Designing a nanobody against a Catenovulum response regulator

The surface covered by the binder had two parts: a helical face mixing hydrophobic and polar side chains, and adjoining loops bearing a lysine, aspartates and aromatic rings. It belonged to a response regulator from an unclassified Catenovulum, possibly just one domain of that protein.

The target sequence was: MNVLIVDDNTSVLNALEKKLISNKHQVTCAENGLAALSLVQDTQFDFIITDYKMPFMDGIKLIENLLADINIQPHQILLLSTDTSQALEFKVNQLNVQCLAKPVSAEKVVESMVHSYTFQAA

The starting nanobody was: QVKLEESGGGLVQAGGSLRLSCAASGSLSSIYSMGWFRQAPGKEREFVADIRWDDDSTYYADSVKGRFTIYRDNYKNTVYLQMNSLKPEDTAVYYCNAEDRDSLEDYWGQGTQVTVSS

Residues were numbered sequentially along each chain, without an antibody numbering scheme. All structures and effects described here came from computational prediction, not measurement. Each trial mutated the current lead, meaning the best nanobody so far.

Trial 1 put arginine in place of both Tyr32 and Tyr59. Tyr32, in CDR1, had rested against target Lys53 and hydrogen-bonded to Asp58. Tyr59, in CDR2, had lain against target Ile60, Glu64 and Lys91 and hydrogen-bonded to Gln94. Predicted target engagement was greatly reduced relative to the starting design. No reliable binding mode emerged, perhaps because each mutation exchanged a flat ring for a positive charge beside a target lysine.

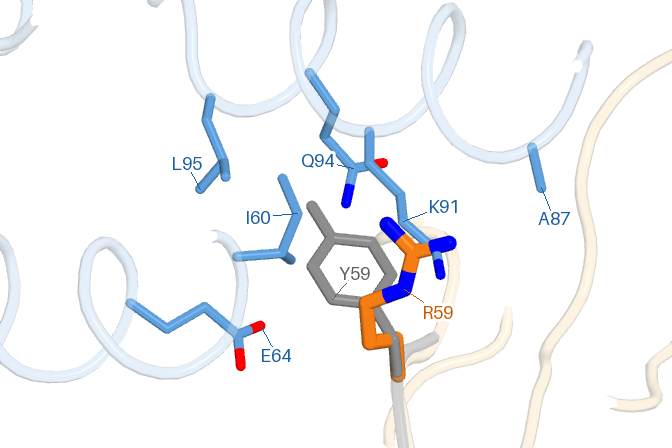
Arginine (orange) in place of Tyr59 (gray), overlaid on the earlier pose near target Ile60, Glu64 and Lys91 (blue). In every panel, a dashed line is a polar contact in that particular model; the discussion ignores those that don't recur across predictions.

Trial 2 put arginine in place of Glu99 and asparagine in place of Asp106, both in CDR3. Glu99 had formed a salt bridge with target Lys53 and a hydrogen bond with Ser85, while sitting near the like-charged Asp83. Asp106 had only grazed target Ser85 and Gln86. Under this variant, interaction was predicted to be strongly disfavoured. The binder's placement became uncertain; arginine may have crowded the site or repelled target Lys53.

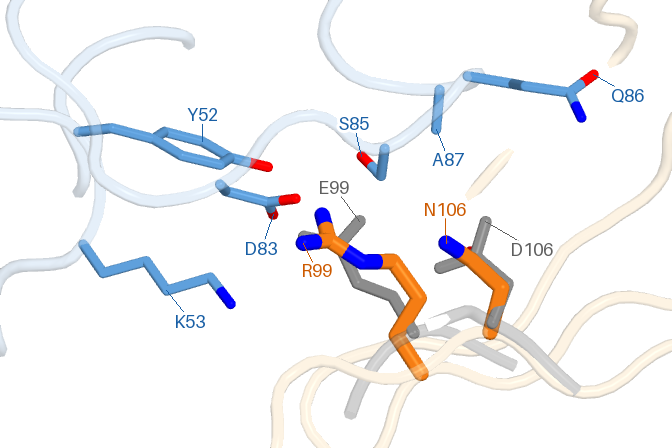
Arginine in place of Glu99 and asparagine in place of Asp106, overlaid near target Lys53, Ser85 and Gln86.

Trial 3 combined arginine in place of Glu99 with aspartate in place of Ser29, a CDR1 residue without consistent target contact. Affinity was estimated to be far lower than that of the current lead. Again there was no dependable pose, and the shared arginine was the likeliest cause, although it was never tested alone.

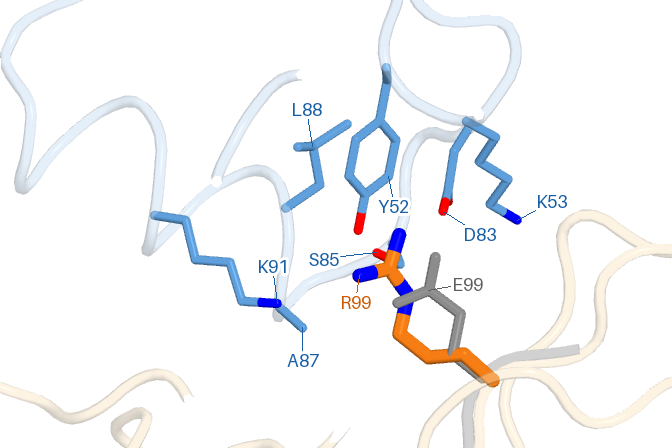
Arginine in place of Glu99, overlaid near target Lys53, Asp83 and Ser85.

Trial 4 put methionine in place of Glu99 and histidine in place of Asp106, removing both acids near target Ser85. Modelled engagement fell steeply, and the complex was poorly defined. Methionine is neutral, so repulsion by a positive residue at position 99 could not explain this loss.

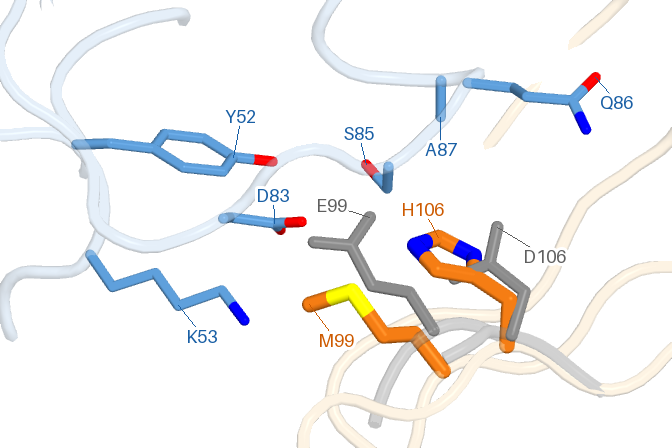
Methionine in place of Glu99 and histidine in place of Asp106, overlaid near target Lys53, Ser85 and Gln86.

Trial 5 put glutamine in place of Asp50 and lysine in place of Arg52. These CDR2 residues had formed salt bridges with target Lys91 and Asp58, respectively. Interaction was predicted to be heavily disfavoured, with no trustworthy arrangement of the chains. Glutamine lacks aspartate's charge, and lysine lacks arginine's broad hydrogen-bonding group, so either pairing may have suffered.

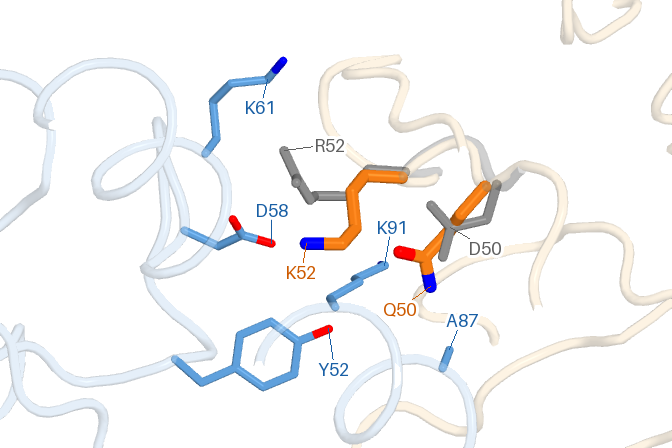
Glutamine in place of Asp50 and lysine in place of Arg52, overlaid near target Asp58 and Lys91.

Trial 6 put glutamate in place of the same bridging residues, Asp50 and Arg52. Estimated affinity was far below the current lead's. No clear pose formed, plausibly because position 52 now repelled target Asp58, though the longer acid at position 50 may also have fitted poorly.

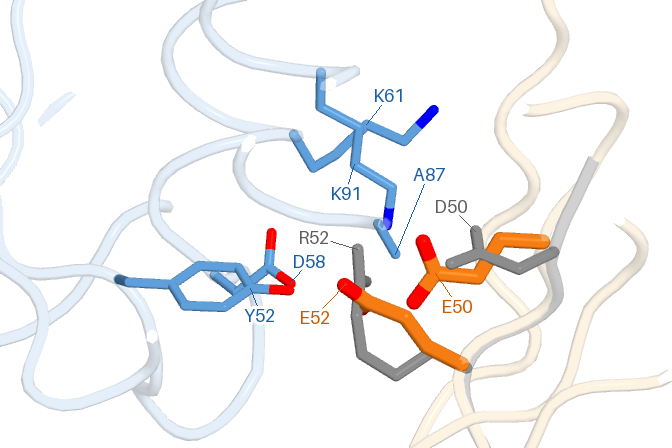
Glutamate in place of Asp50 and Arg52, overlaid near target Asp58 and Lys91.

Trial 7 put tryptophan in place of Glu99, the partner of target Lys53, and histidine in place of the peripheral Asp106. Predicted engagement was sharply reduced, leaving the binding mode unresolved. Together with arginine and methionine, tryptophan suggested that position 99 tolerated bulky replacements poorly, although each had come with another mutation.

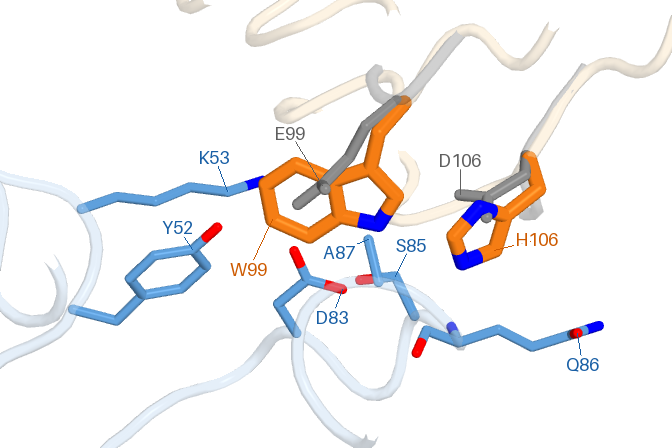
Tryptophan in place of Glu99 and histidine in place of Asp106, overlaid near target Tyr52, Lys53 and Ser85.

Trial 8 put tyrosine in place of Asp55 in CDR2 and threonine in place of Asp100 in CDR3. Asp55 had brushed target Phe56, and the backbone of Asp100 had hydrogen-bonded to target Lys53. Interaction was predicted to be favoured, and both mutations entered the current lead. Tyr55 packed against target Phe56, while Thr100 kept the backbone bond. Contact between the aromatic rings was a plausible source of the gain, but the two mutations were not separated.

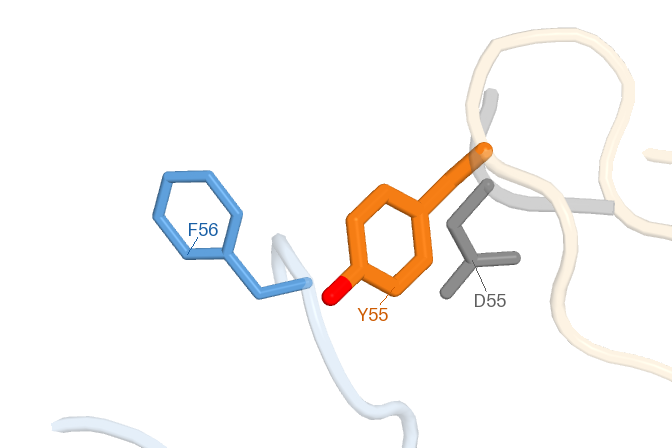
Tyrosine in place of Asp55, shown with target Phe56.

Trial 9 put phenylalanine in place of Tyr32, removing the hydroxyl near target Asp58, and asparagine in place of Tyr59, which had covered part of the helical face. Affinity was estimated to be much lower than that of the current lead. The binder shifted: Phe32 met target Tyr52 and Lys53, and Asn59 met target Lys61 and Glu64. In the framework, Phe37 moved from target Gln86 to Phe90, and Phe47 lost its packing against target Ala87 and Phe90. One or both tyrosines therefore seemed to help orient the whole nanobody.

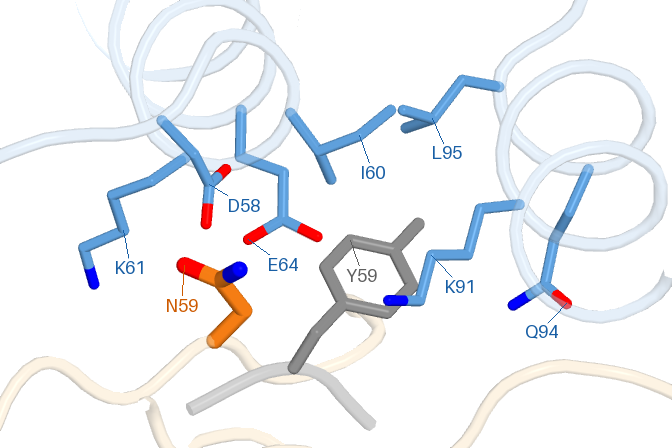
Asparagine in place of Tyr59, shown with target Ile60, Lys61, Glu64 and Lys91.

Trial 10 put methionine in place of Tyr32, alanine in place of Ser57 and histidine in place of Arg101. Tyr32 and the backbone of Arg101 had both contacted target Lys53, while Ser57 had scarcely reached target Lys61. Computed engagement dropped greatly, and the binder could not be placed reliably. Losing the tyrosine's ring and hydroxyl was one possible cause among the three changes.

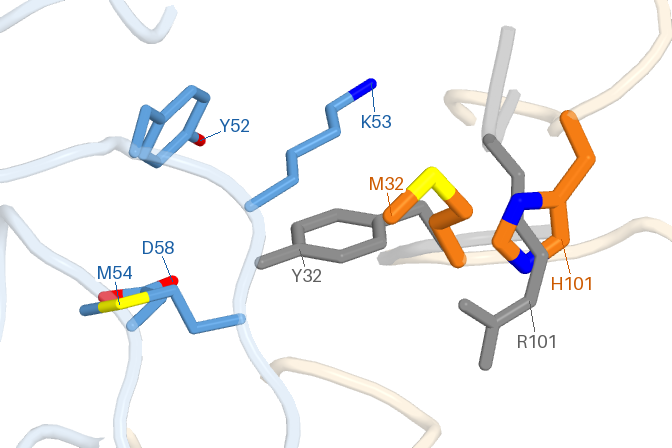
Methionine in place of Tyr32 and histidine in place of Arg101, overlaid near target Lys53 and Asp58.

Trial 11 put valine in place of Met34, a CDR1 residue with no lasting target contact, and serine in place of Glu99, near target Lys53, Asp83 and Ser85. Under this variant, interaction was predicted to be favoured, and it became the current lead. Neither new residue touched the target consistently, so the salt bridge from position 99 was dispensable here. Serine may have relieved repulsion from target Asp83 without adding bulk, or valine may have adjusted the binder's internal packing.

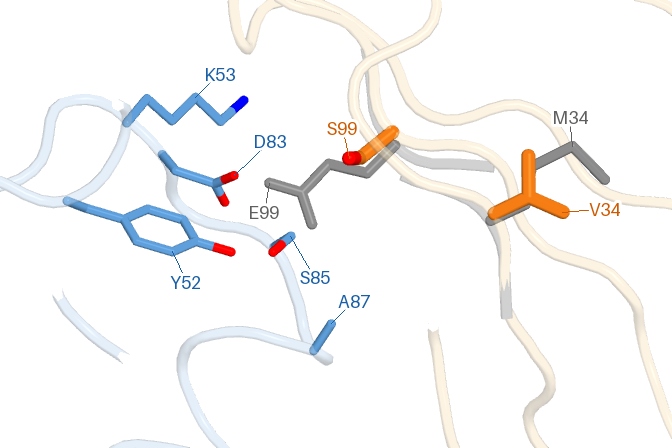
Serine in place of Glu99 and valine in place of Met34, shown with target Lys53, Asp83 and Ser85.

Trial 12 put leucine in place of Tyr32 and glutamate in place of Arg52. Both old residues had engaged target Asp58, and Arg52 had also hydrogen-bonded to the backbone of target Met54. Estimated affinity was far lower than the current lead's, with no credible pose. The likely reason was that target Asp58 lost two partners and faced another acid.

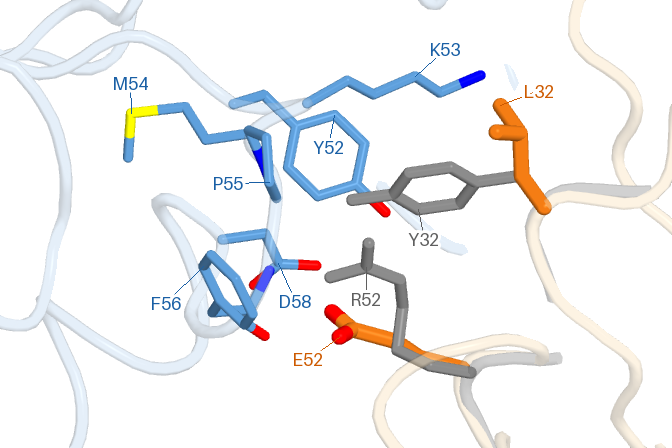
Leucine in place of Tyr32 and glutamate in place of Arg52, overlaid near target Lys53, Met54 and Asp58.

Trial 13 put glutamate in place of Ser99, threonine in place of Leu104 and serine in place of Asp106. Of these CDR3 residues, only Asp106 had made even a marginal contact, with target Ser85. Predicted engagement improved, and all three mutations passed into the current lead. The restored Glu99 lay against target Ser85 and near Asp83, without its former salt bridge. Thr104 and Ser106 made no persistent contacts, while framework Arg45 regained a hydrogen bond to target Gln86. These contacts did not clearly explain the gain.

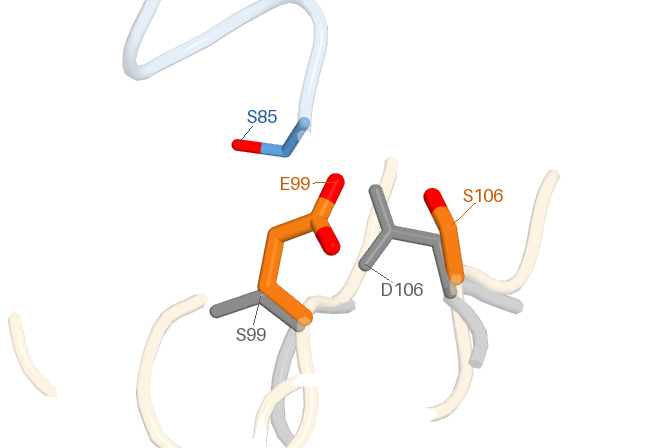
Glutamate in place of Ser99 and serine in place of Asp106, shown with target Ser85.

Trial 14 put valine in place of Tyr55, aspartate in place of Ser57 and serine in place of Tyr59. Tyr55 had packed against target Phe56 and bonded to its backbone, Ser57 had skimmed target Lys61, and Tyr59 had spanned target Ile60, Glu64, Lys91, Gln94 and Leu95. Interaction was predicted to be strongly disfavoured. Asp57 settled against target Lys61, but Val55 and Ser59 kept only glancing contacts, and binder Thr58 and Asp62 each lost a hydrogen bond. The smaller side chains probably could not cover the surface that the rings had buried.

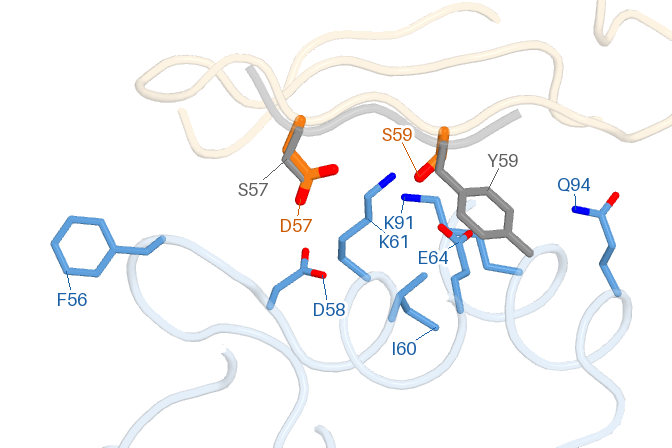
Serine in place of Tyr59 and aspartate in place of Ser57, shown with target Lys61, Glu64 and Lys91.

Trial 15 put serine in place of Arg52, the partner of target Met54 and Asp58, and asparagine in place of Tyr59 on the helical face. Affinity was estimated to be far below the current lead's. The pose was uncertain, perhaps because contacts with both the loops and the helices were removed at once.

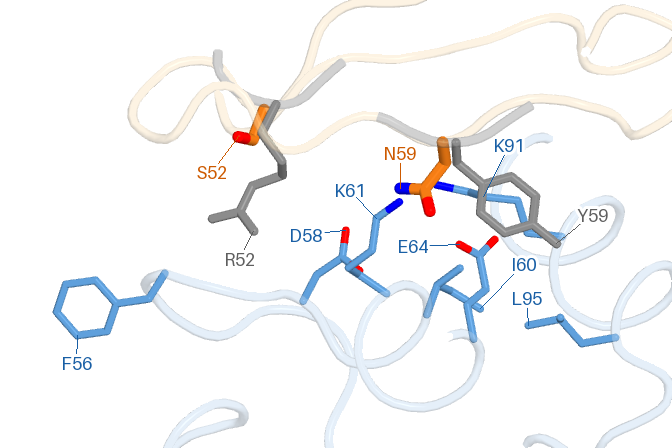
Serine in place of Arg52 and asparagine in place of Tyr59, shown with target Asp58, Ile60 and Glu64.

Trial 16 put phenylalanine in place of Tyr32 and histidine in place of Tyr59, which had hydrogen-bonded to target Asp58 and Gln94, respectively. Modelled engagement was greatly reduced, and no convincing complex emerged. Both replacements were aromatic, suggesting that a ring alone was insufficient at one or both positions.

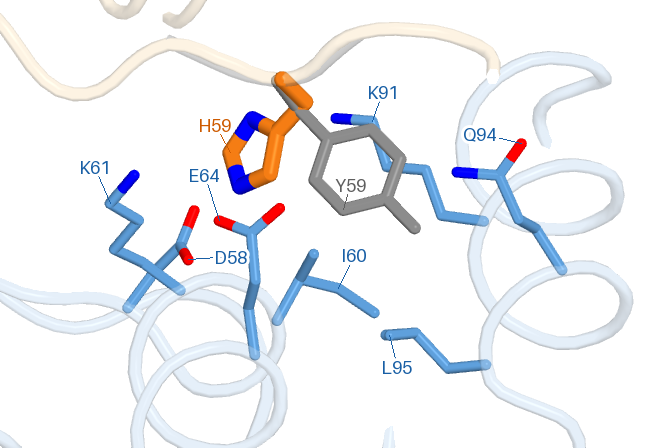
Histidine in place of Tyr59, overlaid near target Ile60, Lys91 and Gln94.

Trial 17 put asparagine in place of Asp50 and isoleucine in place of Tyr59, both of which had contacted target Lys91. Interaction was predicted to be heavily disfavoured, and the binding mode was unclear. Asparagine could not preserve the salt bridge, and branched isoleucine probably substituted poorly for a flat ring with a hydroxyl.

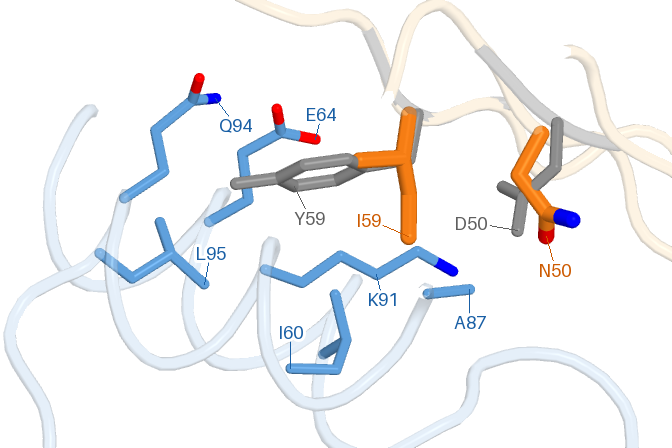
Asparagine in place of Asp50 and isoleucine in place of Tyr59, overlaid near target Ile60, Lys91 and Gln94.

The best design overall came from trial 13, with a confidently modelled interface and far better predicted binding than the start. It carried valine in place of Met34, tyrosine in place of Asp55, threonine in place of both Asp100 and Leu104, and serine in place of Asp106.

Its sequence was: QVKLEESGGGLVQAGGSLRLSCAASGSLSSIYSVGWFRQAPGKEREFVADIRWDYDSTYYADSVKGRFTIYRDNYKNTVYLQMNSLKPEDTAVYYCNAETRDSTESYWGQGTQVTVSS

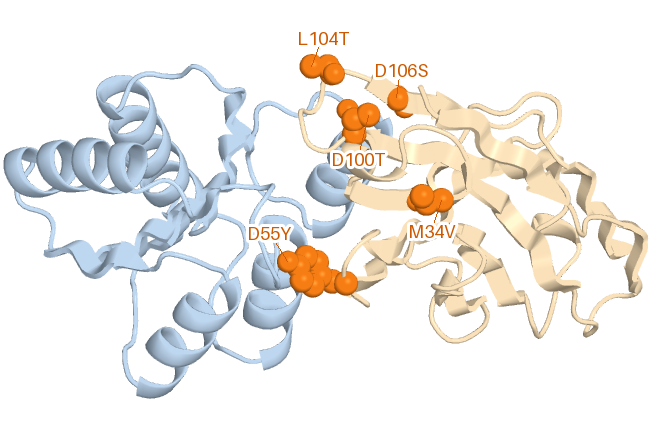
The final complex, with the target pale blue, the binder pale orange and side chains differing from the start as orange spheres.

The predictions favoured a binder with tyrosine at position 32, against target Lys53 and Asp58, and at position 59, across the helical face. A further tyrosine at 55 suited target Phe56. They also favoured complementary charges, with binder Asp50 facing target Lys91 and binder Arg52 facing target Asp58. Framework Phe37 and Phe47, never mutated, supplied packing around target Ala87 and Phe90. In CDR3, position 99 accepted serine or glutamate, and small neutral polar residues suited 100, 104 and 106. Because mutations always came in groups, these preferences remained inferences, but the predictions argued against replacing the interface tyrosines, disturbing the salt bridges from positions 50 and 52, or putting a bulky neutral or positive side chain at 99.